# Side-chain edits in a minibinder against a viral-metagenome CRAL-TRIO protein

The target was a CRAL-TRIO domain-containing protein from a viral metagenome, and the sequence used may represent a single domain. Its site was a largely helical surface of aliphatic and aromatic side chains, with a few polar and basic residues among them.

Target sequence: MKYSCPFCALDPLSHSLMEITESNNTLYYYTCPSKAKLYFDVKSILNHYDGVLSEIPENKQWVWVFDSTDFNMKHFLQISVGIELAKLISSKFSGNLQKIIIINPNMYILYVYRLVKPFLNKKLRSIIEMNYECKNIKDVKCSLSK

Starting minibinder, 94 residues: SQEEKDDAEFLKLVKEAKAKVSDETLEKFIDFFNENYAKNKNKEDAIAFAIFDKEFPEFVKANGLEVLSKAKRELVFRLLRLMLKIVLKMLRAQ

Predicted structure:
Amino acid sequence: MKYSCPFCALDPLSHSLMEITESNNTLYYYTCPSKAKLYFDVKSILNHYDGVLSEIPENKQWVWVFDSTDFNMKHFLQISVGIELAKLISSKFSGNLQKIIIINPNMYILYVYRLVKPFLNKKLRSIIEMNYECKNIKDVKCSLSK
Amino acid sequence: SQEEKDDAEFLKLVKEAKAKVSDETLEKFIDFFNENYAKNKNKEDAIAFAIFDKEFPEFVKANGLEVLSKAKRELVFRLLRLMLKIVLKMLRAQ
């Protein structure tokens, strides 16, 4: 892995885009917005995602696990983060994105999804799953192997 | 649709509120919203709105938020009242 986010190199809790694991030619990315100290900084978040996701080989699939634990109105006020990420993923990274799994959903993330939905392309809308059973990325990986 | 109009207005109000009111002050109003919603979400909509409309100015006074201009308080009121409308509608649709 070649890209290193300058903010996360200083503090790994900056953006919370943290775990990269691979299973059966599929790369798993995990984020938890409530753990991200810089969730308010749209530009630095976009640069981190763009840098990391640009390194995914075209012949591999990836899964985006979005952990809504403790997502609340404070993160909701940063709605531009959700909108700009939706635009970025739709425009550059949707071709080999297998699934978006939102775990631990709550009221705030459900409304965020409604607000960002117009900025998602048709493929992304079809692969988003609200998962009320999985608590962590391990549960997600077990669920997908079935 | 009215839902699309409400969502567009909500996004506009969030942008205006963040430009005019500090994040620290907005967090106080958000805490009020969360408590009010949790207490009243299972009541009839007209009753939930009436309680919100009554308790918002009481919250402002009790927490010294009258230091905000009237225009800023009205902006925050509109934002949170619209959010209440939207989330109650989502709750009823489940």

All structures and outcomes described here were predicted by computer, and none was measured at the bench. Each trial made one edit to the reference, meaning the best binder so far, and an edit was carried forward only where stated.

## Helices 1 and 2 against the target's loops

Trial 1 made Lys18→Leu in binder helix 1, where the lysine grazed target Leu77 and Gln78. Predicted binding was much weaker. The variant could not be placed reliably on the target, and the lysine's marginal contacts did not explain so large a loss.

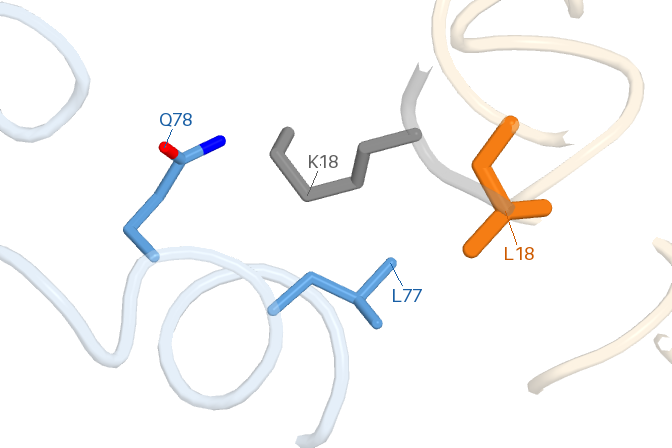
Lys18→Leu, overlaid on the earlier design's pose, with the old side chain in gray, the new one in orange and target Leu77 and Gln78 in blue. These views use one predicted model apiece and draw its polar contacts as dashes; only those that persist from model to model count as bonds in the text.

In trial 2, Asp23→Arg replaced a helix 2 residue that had no consistent partner on the target. Predicted binding became stronger, and this variant became the reference. Arg23 lay against target Phe40, probably because its long side chain and flat guanidinium group could reach a ring that aspartate could not.

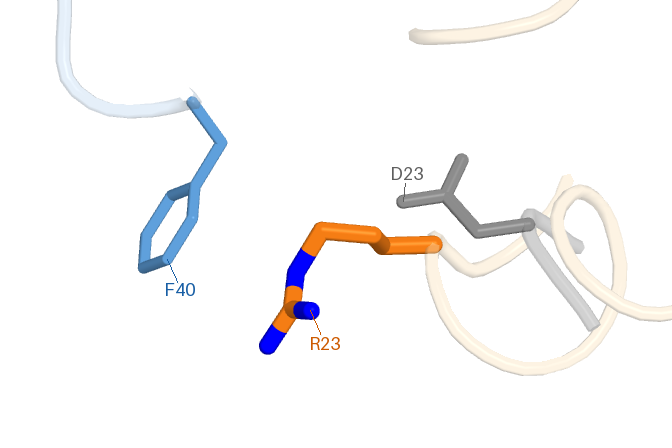
Asp23→Arg beside target Phe40.

## The target helix from Met107 to Leu115

Trial 3 tested Asp7→Ala in helix 1. The aspartate formed a salt bridge with target Arg114, hydrogen-bonded to target Tyr111 and rested against both that tyrosine and target Leu115. The edit weakened predicted binding. Alanine only brushed Tyr111 and Leu115, while binder Glu3 lost its own salt bridge to Arg114 and binder Phe10 lost contact with Tyr111. The carboxylate therefore appeared to hold its neighbors in position as well.

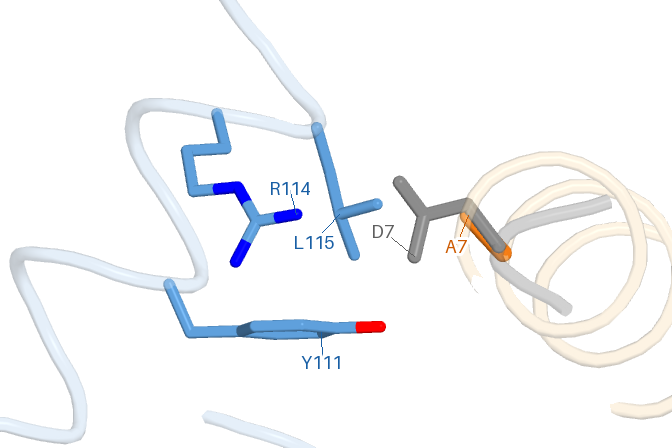
Asp7→Ala with target Tyr111, Arg114 and Leu115.

Trial 4 introduced Asn34→Asp in helix 2, where the amide hydrogen-bonded to target Tyr108. Predicted binding was essentially unchanged. Aspartate kept the bond, consistent with either side chain accepting a hydrogen bond from the tyrosine hydroxyl.

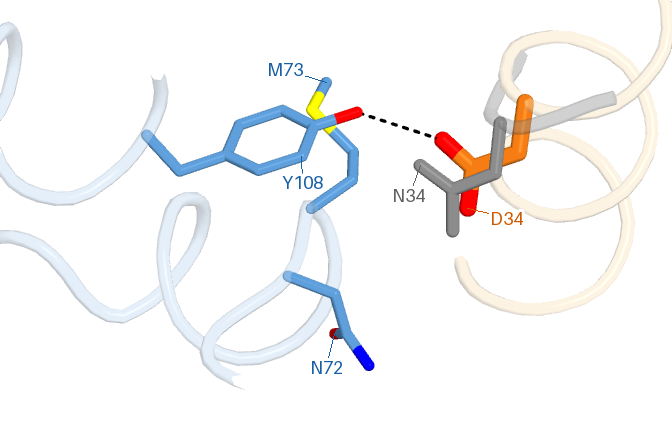
Asn34→Asp with target Asn72, Met73 and Tyr108.

At the binder's C-terminus, which lightly touched target Met107 and Leu110, trial 5 made Gln94→Ile. This had little effect on predicted binding. Isoleucine merely skimmed Met107, so the chain end was probably too peripheral to bury a hydrophobic group.

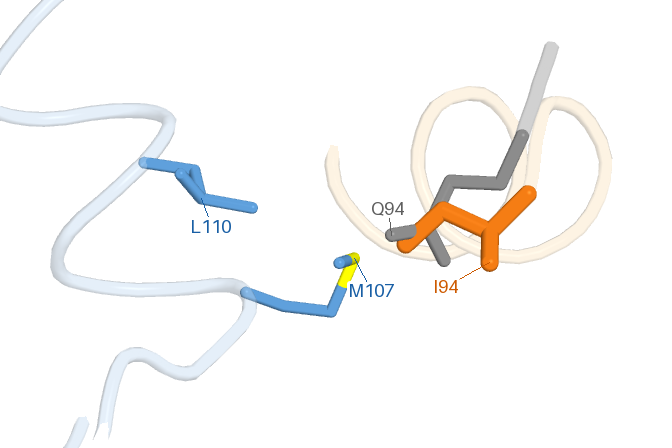
Gln94→Ile near target Met107 and Leu110.

Trial 6 made Asp7→Val, again replacing the aspartate that engaged target Tyr111, Arg114 and Leu115. Binding was predicted to be far weaker, and no dependable arrangement of the complex emerged. Like alanine, valine could form neither polar interaction, and its β-branched shape, which suits helices poorly, may have added to the cost.

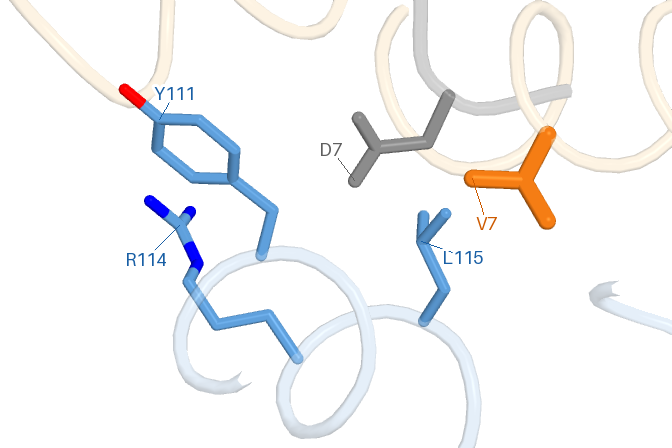
Asp7→Val with target Tyr111, Arg114 and Leu115.

## Helix 1 along target Phe76 to Gln78

In trial 7, Lys18→Met removed a lysine that, in the current reference, hydrogen-bonded to target Gln78. Predicted binding held steady. Methionine made only glancing contact with target Leu77 and Gln78, so the charge and the hydrogen bond seemed dispensable. The contrast with leucine might reflect a preference for a flexible, unbranched chain, although the two edits were made on different references.

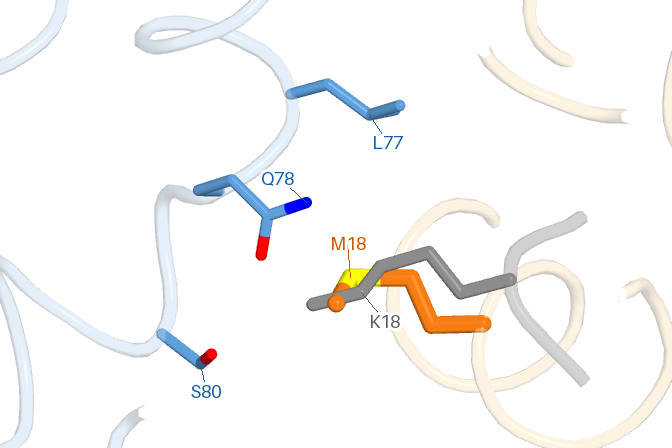
Lys18→Met near target Leu77, Gln78 and Ser80.

Trial 8 applied Phe10→Met to a helix 1 ring seated among target Met73, Phe76, Tyr111 and Leu115. Predicted binding was much stronger, and the edit joined Arg23 in the reference. Met10 touched only Phe76 and Tyr111 of that group, but binder Phe33 now met target Tyr108. A slimmer, flexible hydrophobic chain may have fitted better between the target's rings and let helix 2 settle against the surface.

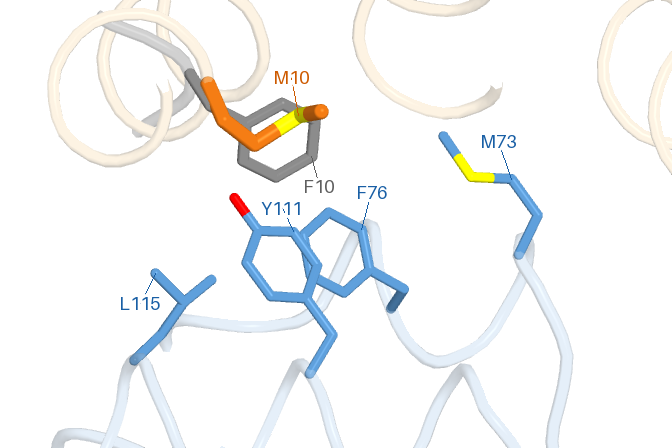
Phe10→Met among target Met73, Phe76, Tyr111 and Leu115.

## The patch at target Met107 and Tyr108

Trial 9 made Leu91→Gln in helix 4, where the leucine leaned on target Met107. No clear change in predicted binding followed. Glutamine preserved the contact, suggesting a partly exposed position that could accommodate a polar tip.

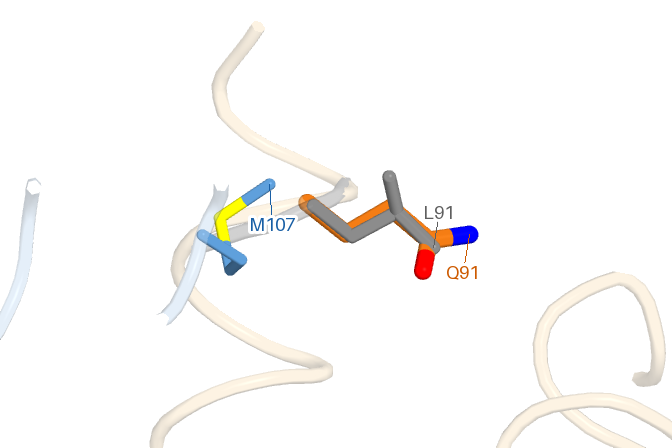
Leu91→Gln beside target Met107.

Phe33→Ala, in trial 10, removed a helix 2 ring that touched target Met73 and Tyr108. Predicted binding stayed about level. Alanine retained only the Met73 contact, which implied that the ring's contact with Tyr108 had not been the main source of the gain in trial 8.

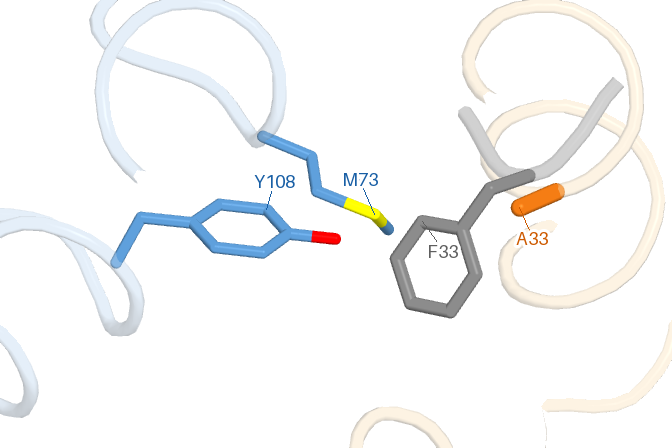
Phe33→Ala with target Met73 and Tyr108.

## The target surface from Asn72 to Ser80

Trial 11 placed Val14→Tyr in helix 1, where the valine sat against target Leu77. The result was much weaker predicted binding. Tyrosine touched target Leu77 and Ile79 and hydrogen-bonded to the target backbone at Leu77 and Ser80. However, binder Leu11 lost Ile79 and binder Leu26 lost Leu77. The bulky ring probably disturbed the surrounding fit more than its new bonds could repay.

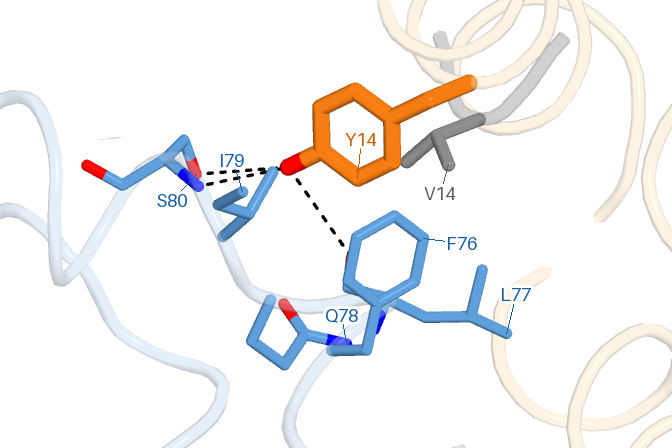
Val14→Tyr with target Phe76, Leu77, Gln78, Ile79 and Ser80.

Trial 12 repeated Asn34→Asp on the reference carrying Met10, in which the asparagine rested on target Asn72. Predicted binding was again comparable. Aspartate hydrogen-bonded to target Tyr108 instead, apparently an even exchange.

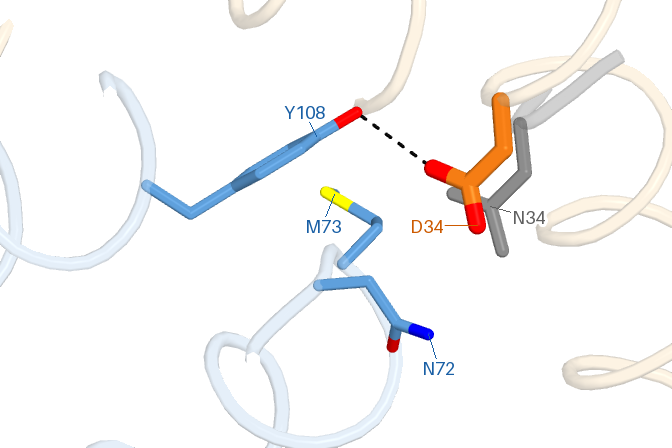
Asn34→Asp near target Asn72, Met73 and Tyr108.

In trial 13, Ile30→His altered a helix 2 residue in contact with target Met73, Lys74 and Leu77. Predicted binding hardly moved. Histidine kept the first two contacts, and binder Asn34 gained hydrogen bonds to target Tyr108 and the Met73 backbone, perhaps offsetting the lost contact with Leu77.

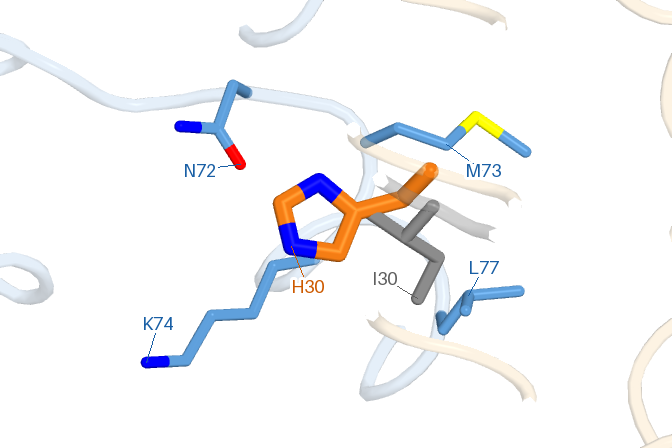
Ile30→His with target Asn72, Met73, Lys74 and Leu77.

Trial 14 made Ile30→Ala, replacing the same isoleucine over target Met73, Lys74 and Leu77. This strengthened predicted binding, and the edit was carried forward. Ala30 still touched Met73 and Lys74. Binder Asn34 gained hydrogen bonds to target Asn72 and the Met73 backbone, and binder Leu11 reached target Leu115, although binder Leu26 drew away from Leu77. Histidine had also produced the backbone bond, so that bond alone was an unlikely explanation. Alanine's small size and preference for helices may have allowed a closer fit.

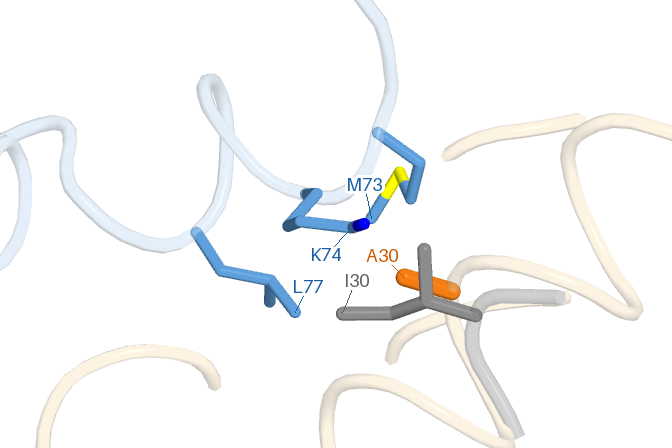
Ile30→Ala with target Met73, Lys74 and Leu77.

## Binder leucines around target Leu77 and Ile79

Trial 15 tested Leu11→Tyr in helix 1, where the leucine spanned target Ile79 and Leu115. Predicted binding was similar to that of the reference. Tyrosine contacted target Ile83, Leu115 and Phe119 and hydrogen-bonded to the Leu115 backbone, while binder Val87 lost target Met107. The gains and losses plausibly cancelled.

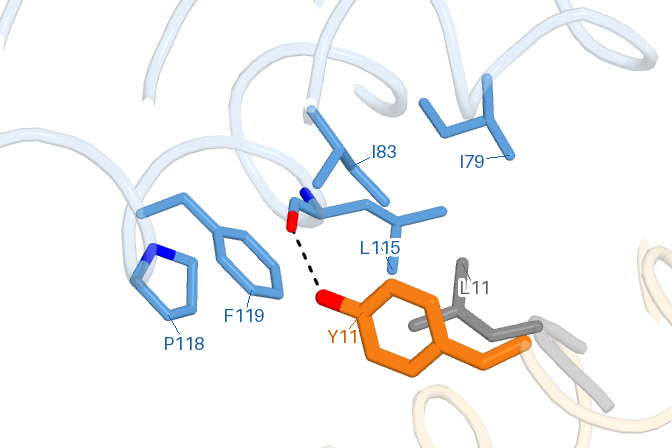
Leu11→Tyr among target Ile79, Ile83, Leu115, Pro118 and Phe119.

In trial 16, Leu26→Tyr enlarged a helix 2 residue that now only grazed target Leu77. It left predicted binding much as before. The ring lay against Leu77 and its hydroxyl reached target Gln78, but such a hydrogen bond, if exposed, may offer little advantage over one to water.

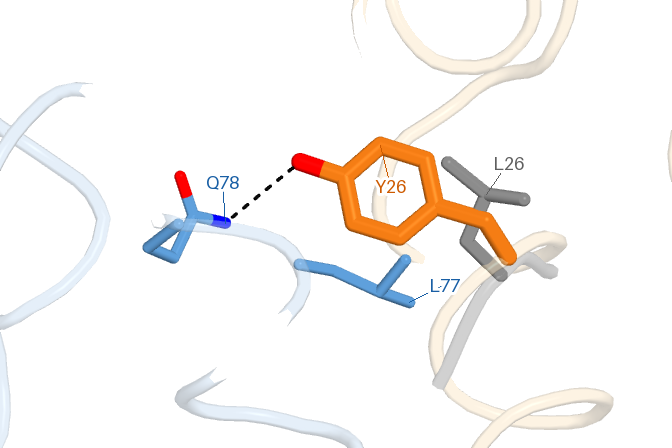
Leu26→Tyr beside target Leu77 and Gln78.

Trial 17 made Leu79→Val in binder helix 4, shortening a side chain that touched target Leu77. Predicted binding was not appreciably altered. Valine scarcely reached target Met73 and Leu77, suggesting that the leucine's contact had contributed little.

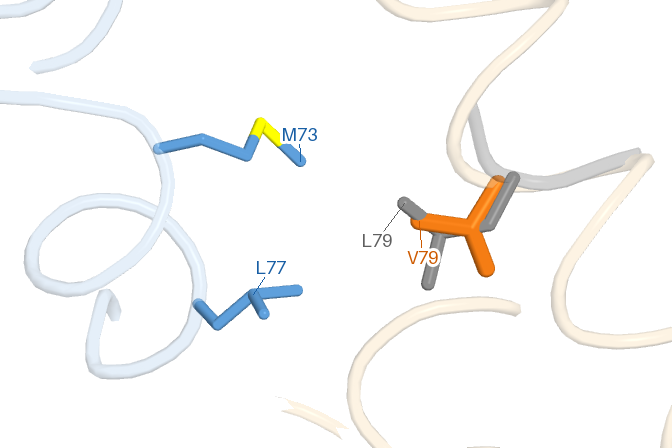
Leu79→Val near target Met73 and Leu77.

## The whole interface

The best design combined Phe10→Met + Asp23→Arg + Ile30→Ala. Its predicted binding was much stronger than that of the starting design, and its interface was modelled with confidence.

Final sequence: SQEEKDDAEMLKLVKEAKAKVSRETLEKFADFFNENYAKNKNKEDAIAFAIFDKEFPEFVKANGLEVLSKAKRELVFRLLRLMLKIVLKMLRAQ

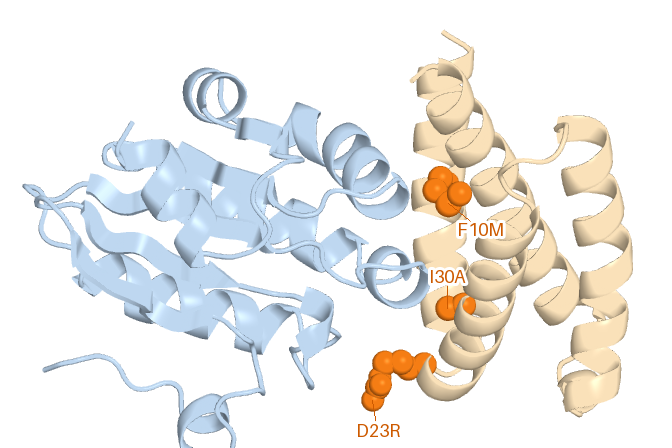
The final complex, with the target in pale blue, the binder in pale orange and the side chains that differ from the start as orange spheres.

The predictions favored a binder with a closely fitted hydrophobic center and polar anchors beside it. On helix 1, this meant aspartate at position 7 for target Tyr111 and Arg114, flexible methionine at 10 against target Phe76 and Tyr111, and compact valine at 14 against target Leu77. On helix 2, it meant arginine at 23 reaching target Phe40, alanine at 30 over target Met73 and Lys74, and a small hydrogen-bonding residue, asparagine or aspartate, at 34. Binder Met83, Ile86, Val87 and Met90 supplied further hydrophobic contact around target Met107 and Tyr111, but were not varied.

Binder positions 11, 26, 33, 79, 91 and 94 tolerated the edits tried without benefiting from them. The predictions disfavored a small nonpolar residue in place of the carboxylate at 7, a bulky ring at 14 and leucine at 18. At the center of this site, a slimmer side chain could serve predicted binding better than one that touched more of the target.